The target is a HigB family toxin of a type II toxin-antitoxin system from Bacteroidota.

Target sequence: MVVISKTILNHFGLSHSDAADALNEWYEAVKSADWNNLAEIKQTFNSVDYVKNNRYVFNIKGNRYRLVALIFFNVRTVYIKWIGTHAEYDKIENIATIDLKKL

Starting antibody Fv: VH: EVQLVQSGAEVKKPGESLKISCKGSGYLFEYSLTGWVRQMPGKGLEWMGVILLVISFIRYSPSFQGQVTISADKSISTAYLQWSSLKASDTAMYYCAREVDENDEEDDDYQRSVWGKGTTVTVSS VL: QSVLTQPPSASGTPGQRVTISCSGSSSYFRRNNIYWYQQLPGTAPKLFIYRANKRASGVPDRFSGSKSGTSASLAISGLRSEDEADYYCAALDVFIPLTVFGTGTKVTVL

This is the structural model for those sequences.
């Protein structure tokens, strides 16, 4: 998959050093993947959730961090929109429909 | 109610420019693939290209690369198809369509594919 | 260039079964990336079959789709006069993210 972009992961890893290796592993796995649907994502990351409107939620370093991405299989692109702690994720109101620019 | 509303019919002369529009409503326009399709009189459907605004993605069929420009205005949920210099061979019906997305896990999505009613373009002297 | 090939026409009498083939490069038949559209005269195409074999909302169950190897098929069982239309297969190539239409098939009800 094409991943847009590693910059958000690098910035998060600087402020959360215990996430840095897990995020890099996630990034490399996604970059190497060729997914066509959710079932294939689950073969790579079995805990991934589809929410709605192309929005996928990944667990990073067990259940400590959440990563929200848009995935477009038709153009083989993963667009990272947000990353934070589990507690910060729980505060996001209506992740299925919220304007992701506000995250 | 997902809808695509296309601009009205156009009668033009060879060498003139043209920009036709397709306004989407009832869905996240910038997060959906919008495609353009040509149908010449009495002929089949021809895919021209697609746009996905959220990642600034535009792709053209090889037959249309350099022949047309696909663009959009996110603020009014509108895609455009544009010619700098029309030819008589551009006489056709032009459809816009919301493309079916393979990553949709909801099998009962009531409007997986939505087409505009088309814009007739006639190019003659 | 790459083409999904369909027979130019098919016909049947009311109540018969009509089958339309769609063939091309294997890249078009990966997974369930096959769609079928009905186009009535003077109207925009309407999605009938998606993911090779799933009916779109409001499509009668006498329409069915299947996929095998480098081909797909649309079947119309119990043919009716309102089924007289042009039918197009379409595919998305997941390695080359292009939508491709088939050559089209005119179905005539005799």
């Amino acid at each position: 998959m094409v991943v847009i972009s590693k910059t958000i992961l690098n910035h998060f890893g600087l402020s959360h050093s215990d996430a840095a290796d897990a995020l890099n592993e996630w990034y490399e796995a996604v970059k190497s993947a060729d997914w066509n649907n959710l079932a294939e994502i689950k073969q790579t990351f079995n805990s991934v959730d589809y929410v709605k409107n192309n929005r996928y939620v990944f667990n990073i370093k067990g259940n400590r961090y959440r990563l929200v991405a848009l995935i477009f299989f038709n153009v083989r692109t993963v667009y990272i929109k947000w990353i934070g702690t589990h507690a910060e994720y729980d505060k996001i109101e209506n992740i299925a429909t919220i304007d992701l620019k506000k995250l | 109610e997902v809808q695509l509303v296309q601009s009205g019919a156009e009668v033009k002369k060879p060498g003139e420019s043209l920009k036709i529009s397709c306004k989407g409503s009832g869905y996240l326009f910038e997060y959906s693939l919008t495609g353009w399709v040509r149908q010449m009189p009495g002929k089949g459907l021809e895919w021209m290209g697609v746009i996905l605004l959220v990642i600034s993605f535009i792709r053209y069929s090889p037959s249309f690369q350099g022949q047309v420009t696909i663009s959009a205005d996110k603020s009014i949920s509108t895609a455009y198809l544009q010619w700098s210099s029309l030819k008589a061979s551009d006489t056709a019906m032009y459809y816009c369509a919301r493309e079916v997305d393979e990553n949709d896990e909801e099998d009962d999505d009531y409007q997986r594919s939505v087409w505009g009613k088309g814009t007739t373009v006639t190019v003659s002297s | 260039q790459s083409v999904l090939t369909q027979p130019p026409s098919a016909s049947g009498t009311p109540g018969q079964r009509v089958t339309i083939s769609c063939s091309g490069s294997s890249s078009y038949f990966r997974r369930n990336n096959i769609y079928w559209y009905q186009q009535l005269p003077g109207t925009a195409p309407k999605l009938f079959i998606y993911r090779a074999n799933k009916r779109a909302s409001g499509v009668p169950d006498r329409f069915s789709g299947s996929k095998s190897g480098t081909s797909a098929s649309l079947a119309i069982s119990g043919l009716r006069s309102e089924d007289e239309a042009d039918y197009y297969c379409a595919a998305l190539d997941v390695f080359i993210p292009l939508t491709v239409f088939g050559t089209g098939t005119k179905v005539t009800v005799l």

All structures and binding effects here are computed predictions, and experiments might show something different.

The first design combines H:Y110H and L:P97R and is predicted to improve binding greatly. (H: and L: mark the antibody's heavy and light chains, each numbered sequentially; target residues have no prefix.) In CDR-L3, L:Pro97 rests against Val75; arginine keeps that contact and donates a hydrogen bond to the Asn74 backbone, which proline cannot do. Nearby, L:Val94 gains contact with Arg76 and L:Phe95 with Asp34. Neither H:Tyr110 nor H:His110 steadily touches the target, so arginine seems the likelier contributor. This design becomes the template for further swaps.

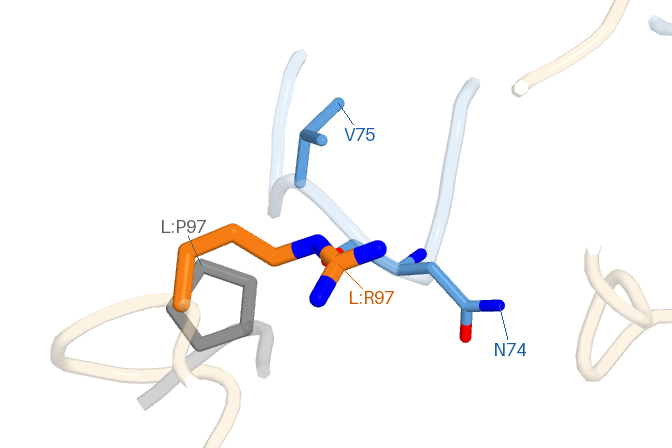
L:P97R beside Asn74 and Val75, with the old side chain gray, the new one orange and target residues blue. Only one of the repeated predictions is pictured each time, with dashes for its possible hydrogen bonds; the discussion ignores those that don't recur across predictions.

Pairing L:R51S with L:F95V is predicted to impair binding severely. In the template, L:Arg51 only grazes Asn37, whereas the L:Phe95 ring lies against Asp34 and Arg76. Valine may be too small to cover that surface, but the variant cannot be placed reliably on the target. Neither swap is kept.

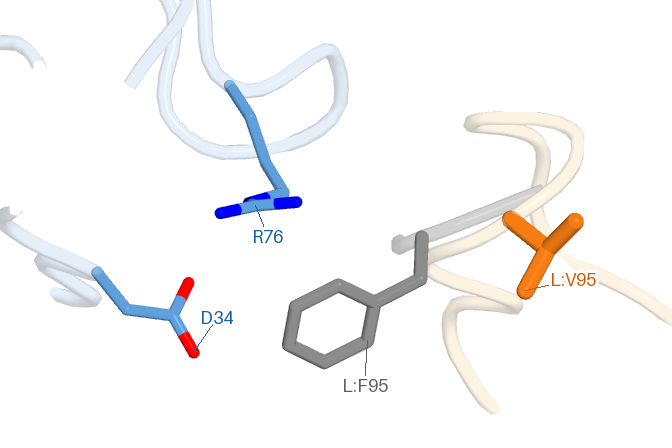
L:F95V with target residues Asp34 and Arg76.

H:L28F together with H:D101E is predicted to impair binding. H:Phe28 meets Thr97 where leucine met Asn53. H:Glu101 preserves the aspartate's hydrogen bond to Asn54, but the bond from H:Asn103 to Tyr56 disappears, and L:Arg97 switches from the backbone of Asn74 to that of Val75. The larger residues may disturb their neighbours' fit, and the template stands.

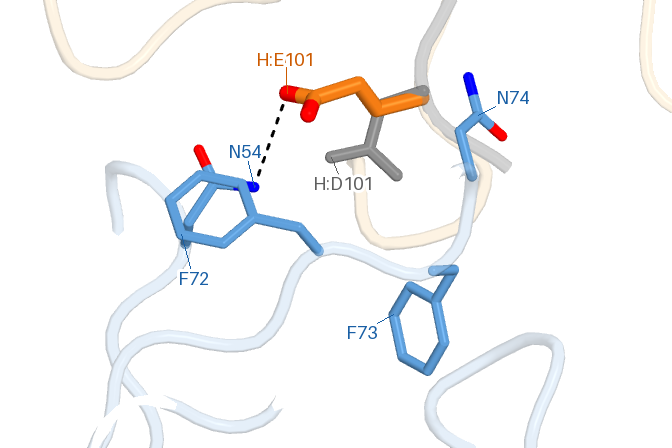
H:D101E among Asn54, Phe72, Phe73 and Asn74.

A design with H:L52V and L:F95Y is also predicted to impair binding. The shorter H:Val52 still reaches Phe72, and L:Tyr95 stays against Arg76 while hydrogen bonding to Asp34. However, L:Arg97 loses its bond to the Asn74 backbone, perhaps a greater cost than the new bond repays. Both swaps are dropped.

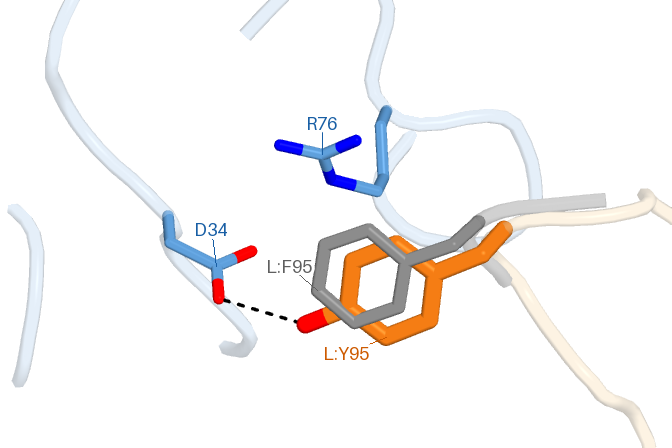
L:F95Y next to Asp34 and Arg76.

For H:L52S with L:R31Y, the prediction is severely impaired binding, so the template stays. No dependable complex emerges, leaving only the old contacts to reason from. Serine would offer Phe72 much less nonpolar surface than H:Leu52 does. L:Arg31 hydrogen bonds to Asn36 and forms a salt bridge with Asp34, a charge pairing tyrosine cannot supply.

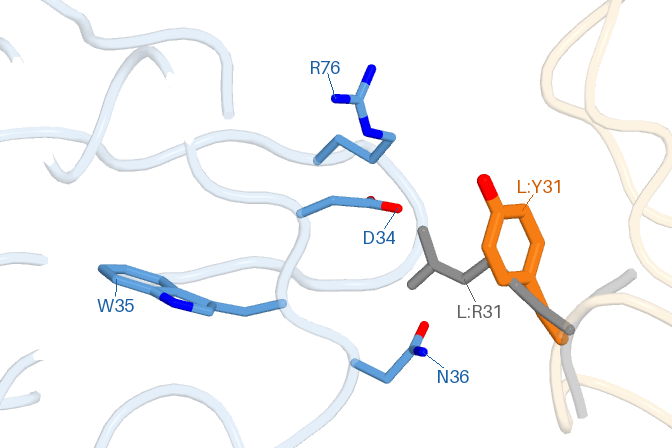
L:R31Y, with the variant laid onto the template's pose, near Asp34, Trp35, Asn36 and Arg76.

The swaps H:Y31F and H:I55T are predicted to impair binding and are not retained. H:Phe31 keeps the tyrosine's contact with Leu70 and adds Leu100. H:Ile55 spans Phe72, Thr77 and Tyr79, while the smaller, more polar threonine meets Ile4 and Tyr79. The antibody shifts and H:Val54 also leaves Phe72, suggesting that poorer coverage of this ring is the cost.

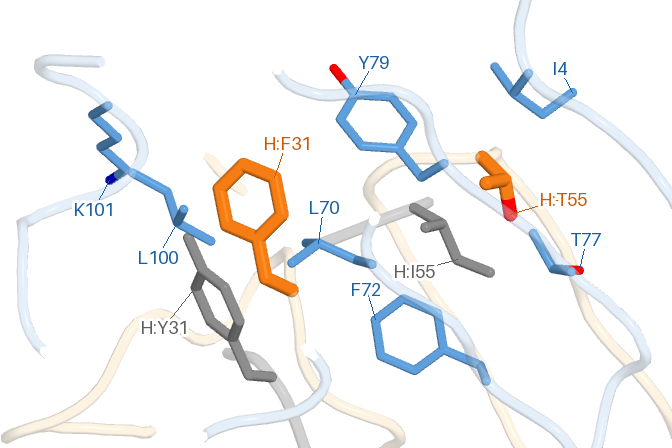
H:Y31F and H:I55T with Ile4, Leu70, Phe72, Thr77, Tyr79 and Leu100.

Combining H:E102T with L:R51S is predicted to improve binding. H:Glu102 only skims the target, whereas threonine hydrogen bonds to the Asn36 backbone. H:His110 gains a bond to Asn53 and L:Asn33 one to Asn74, although H:Glu105 leaves Leu38 and Tyr50. L:Ser51 has no stable contact, and its tolerance here points to L:F95V as the earlier problem. Both swaps enter the template.

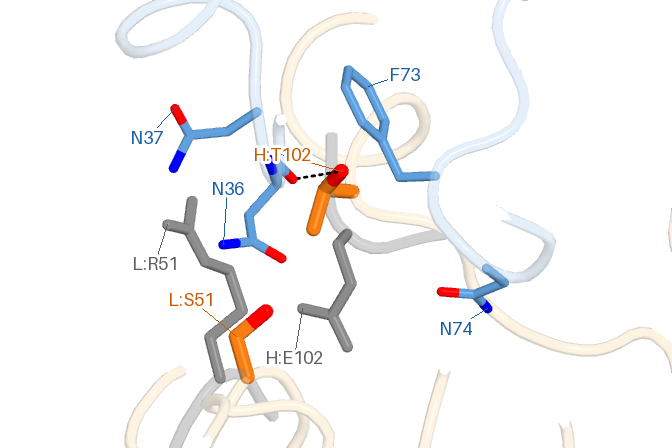
H:E102T and L:R51S with Asn36, Asn37, Phe73 and Asn74.

With H:E30R and L:Y35R, predicted binding is greatly impaired. Reversing the charge of H:Glu30 trades a salt bridge with Lys101 for one with Asp99, while L:Arg35 gives up the tyrosine's faint contact with Asn74. The hydrogen bonds just gained by H:His110 and L:Asn33 go too, though H:His110 finds Tyr50. The added positive charge may be poorly accommodated, and the template is unchanged.

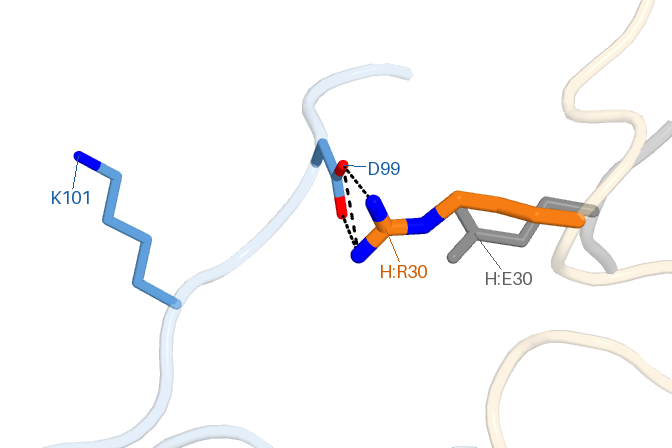
H:E30R near Asp99 and Lys101.

Two CDR-H3 swaps, H:V100I and H:D109S, are predicted to impair binding. H:Val100 bonds to Asn74 through its backbone, and isoleucine does the same. Serine, however, forfeits the salt bridge between H:Asp109 and Lys52, a plausible cost alongside lost bonds from H:His110 to Asn53 and L:Asn33 to Asn74. The design is set aside.

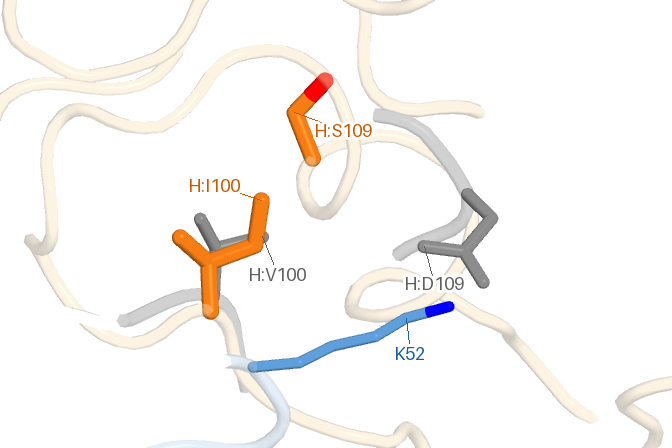
H:V100I and H:D109S, with target Lys52.

Introducing H:Y31E and L:L92W is predicted to impair binding sharply, and the template stands. H:Glu31 retains the Leu70 contact and pairs with Arg55, though it also approaches the like-charged Asp99. L:Trp92 touches Asn74 as leucine does, but L:Val94 loses Arg76 and L:Phe95 loses Asp34. The bulky indole may be displacing its own loop.

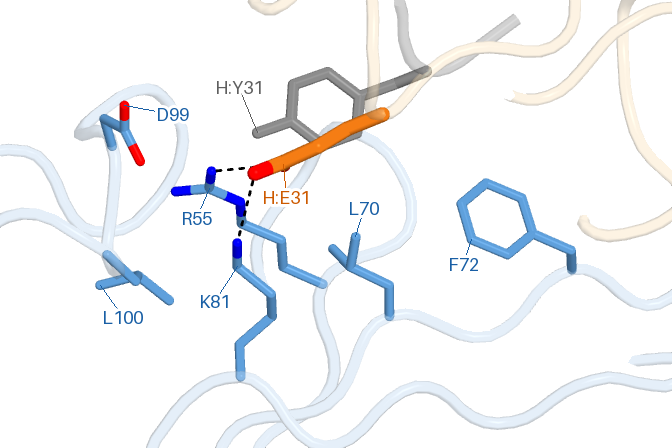
H:Y31E amid Arg55, Leu70, Phe72, Lys81, Asp99 and Leu100.

H:F57Y plus L:R97Y brings a large predicted impairment of binding. Either ring at H:57 sits against Val75. L:Tyr97, however, lies against Arg76, abandoning the arginine's contact with Val75 and its bond to the Asn74 backbone. L:Leu92 and L:Val94 also lose contacts, so a loosened CDR-L3 is the likely explanation. Neither swap goes forward.

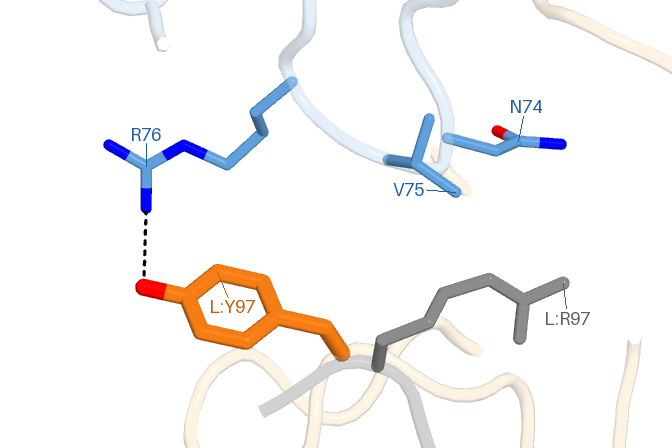
L:R97Y alongside Asn74, Val75 and Arg76.

The design carrying L:Y35L and L:R97K is predicted to impair binding and is not adopted. Lysine preserves the charge and the Val75 contact, but not the bond to the Asn74 backbone. L:Leu35 has no lasting contact, and L:Asn33 also releases Asn74. Arginine's reach and hydrogen-bonding geometry may matter more here than charge alone.

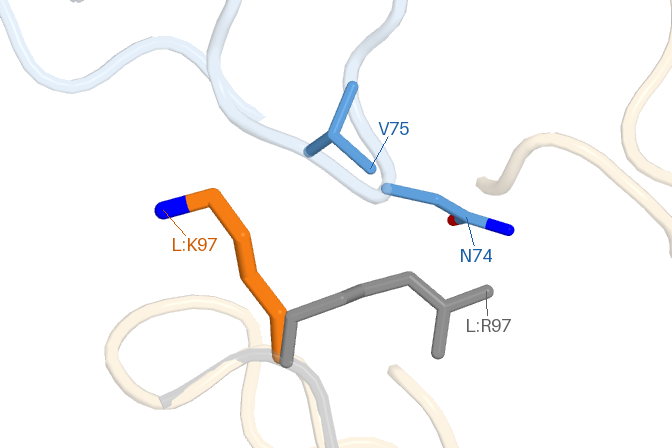
L:R97K beside Asn74 and Val75.

H:Y31E, now paired with H:L33F, is predicted to improve binding. Glutamate again adds a salt bridge to Arg55 while staying against Leu70. H:Leu33 merely brushes Asn74 and Val75, whereas phenylalanine settles against both and Phe72, and H:Val54 gains Leu70. These gains apparently outweigh lost hydrogen bonds from H:Thr102, H:Asn103 and H:His110. This becomes the template, and it casts suspicion on L:L92W in the earlier pairing.

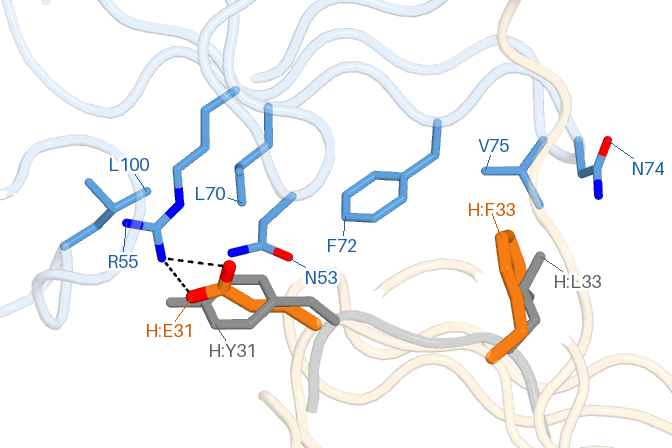
H:Y31E and H:L33F with Arg55, Leu70, Phe72, Asn74 and Val75.

Making H:D101W and L:R31Q is predicted to impair binding severely. H:Asp101 fits against Phe72, Phe73 and Asn74, hydrogen bonding to Asn54 and to the backbone of Phe73 and Asn74; tryptophan retains only contact with Asn74. L:Gln31 still bonds to Asn36 but lacks the charge to pair with Asp34. Either loss could be responsible, and both swaps are discarded.

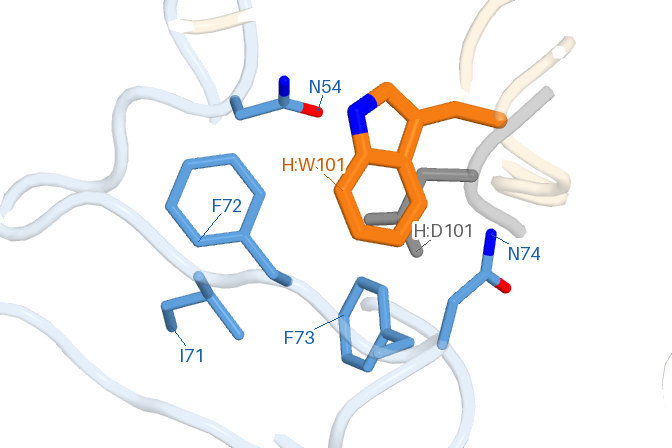
H:D101W with Asn54 and the stretch from Ile71 to Asn74.

L:R31Y with L:Y35W is likewise predicted to impair binding greatly. L:Tyr31 loses the arginine's salt bridge to Asp34 and scarcely reaches Asn36, while L:Trp35 finds no steady partner. L:Val94 and L:Phe95 shed contacts as well, suggesting that the light chain's hold loosens more broadly. The template stays.

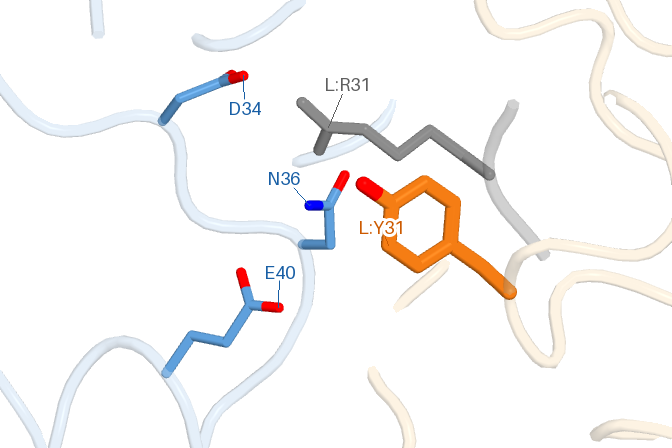
L:R31Y near Asp34, Asn36 and Glu40.

Strongly impaired binding is the prediction for H:E30V with L:R31P, so neither is kept. Valine removes the salt bridge to Lys101, and proline touches Asn36 without the arginine's polar bonds. Neighbouring L:Arg30 takes over the bonds to Asp34 and Asn36, but this appears insufficient, with H:Val54, L:Val94 and L:Phe95 all losing contacts.

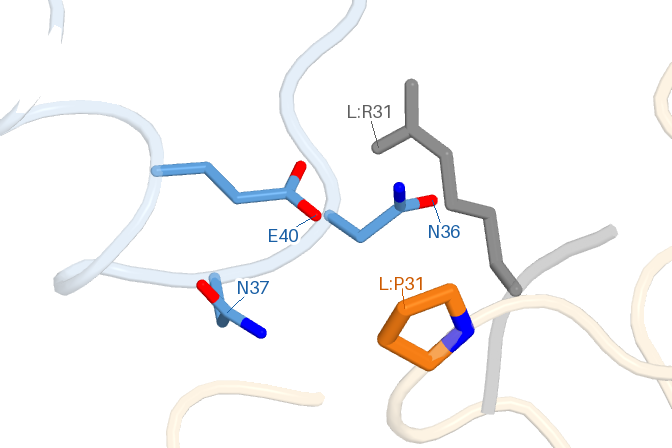
L:R31P, with the old binder laid onto the new pose, near Asn36, Asn37 and Glu40.

H:D104S and H:Q111N leave predicted binding essentially unchanged. Both original residues make only glancing contact with the target. H:Ser104 gains a hydrogen bond to Asn54, H:Asn111 has no regular partner, and L:Phe95 loses Asp34. Small gains and losses may cancel, and the template is retained.

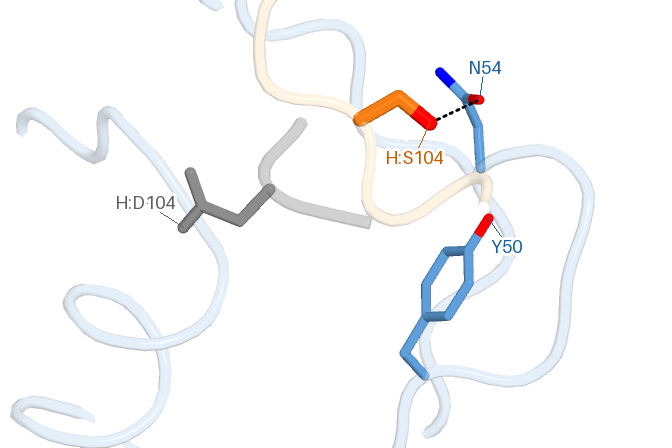
H:D104S, with the old binder laid onto the new pose, beside Tyr50 and Asn54.

The reversion H:F33L, together with H:D101E, is predicted to make little difference to binding and is not carried forward. Leucine gives up Phe72 and only grazes Asn74 and Val75. Glutamate loses the Asn54 bond but keeps those to the backbone of Phe73 and Asn74. The contacts do not explain why these losses cost so little, but the result hints that H:Glu31 contributes more than H:Phe33 to their joint gain.

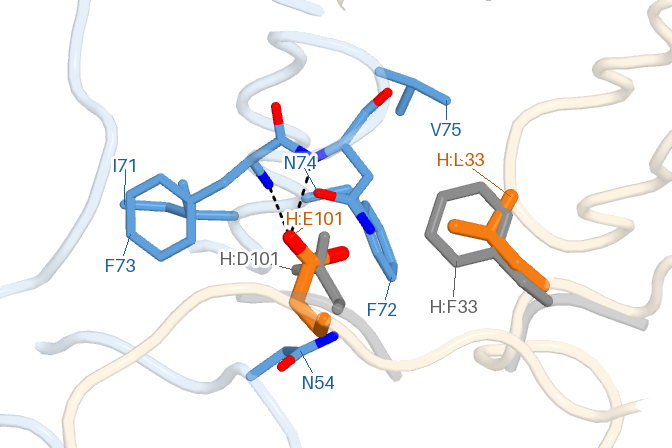
H:D101E and H:F33L with Asn54 and the stretch from Ile71 to Val75.

The best design overall carries H:Y31E, H:L33F, H:E102T, H:Y110H, L:R51S and L:P97R. Together these are predicted to improve binding greatly over the start, with a confidently modelled interface.

Final sequence: VH: EVQLVQSGAEVKKPGESLKISCKGSGYLFEESFTGWVRQMPGKGLEWMGVILLVISFIRYSPSFQGQVTISADKSISTAYLQWSSLKASDTAMYYCAREVDTNDEEDDDHQRSVWGKGTTVTVSS VL: QSVLTQPPSASGTPGQRVTISCSGSSSYFRRNNIYWYQQLPGTAPKLFIYSANKRASGVPDRFSGSKSGTSASLAISGLRSEDEADYYCAALDVFIRLTVFGTGTKVTVL

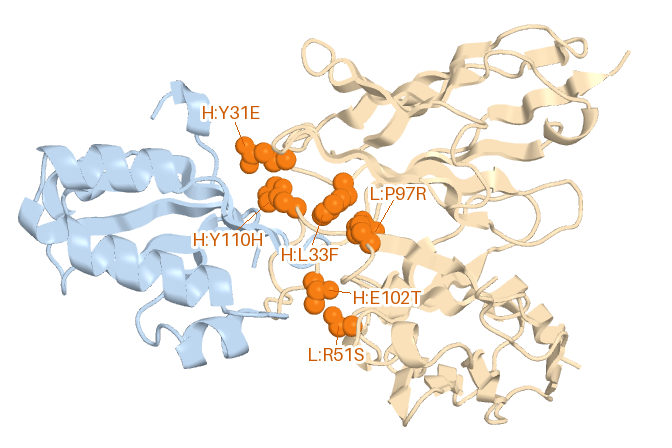
The whole final complex, with the target pale blue, the binder pale orange and side chains that differ from the start as orange spheres.

The predictions favor a binder that surrounds the target's Phe72 to Arg76 segment, offering hydrogen bonds to its backbone and nonpolar surface to its side chains. The backbone partners are L:Arg97 and an acidic residue at H:101, where aspartate is the safer choice and glutamate is tolerated in one of two pairings. The cover comes from H:Leu52, H:Val54 and H:Phe33 around Phe72, H:Phe57 on Val75, L:Leu92 on Asn74, and L:Val94 and L:Phe95 against Arg76, with H:Ile55 extending the patch to Tyr79. A small polar threonine appears to suit H:102.

Around that core, the predictions favor complementary charges: L:Arg31 for Asp34, H:Glu31 for Arg55, H:Glu30 for Lys101 and probably H:Asp109 for Lys52. Because the swaps come in pairs, these individual roles remain inferences, though every design replacing L:Arg31, L:Arg97 or H:Glu30 is predicted to impair binding. The results also argue against tryptophan at H:101 or L:92, smaller or more polar residues at H:52 and H:55, and replacing L:Phe95 or L:Tyr35. An extra hydrogen bond or salt bridge is no assurance of better predicted binding when it comes at the expense of these contacts.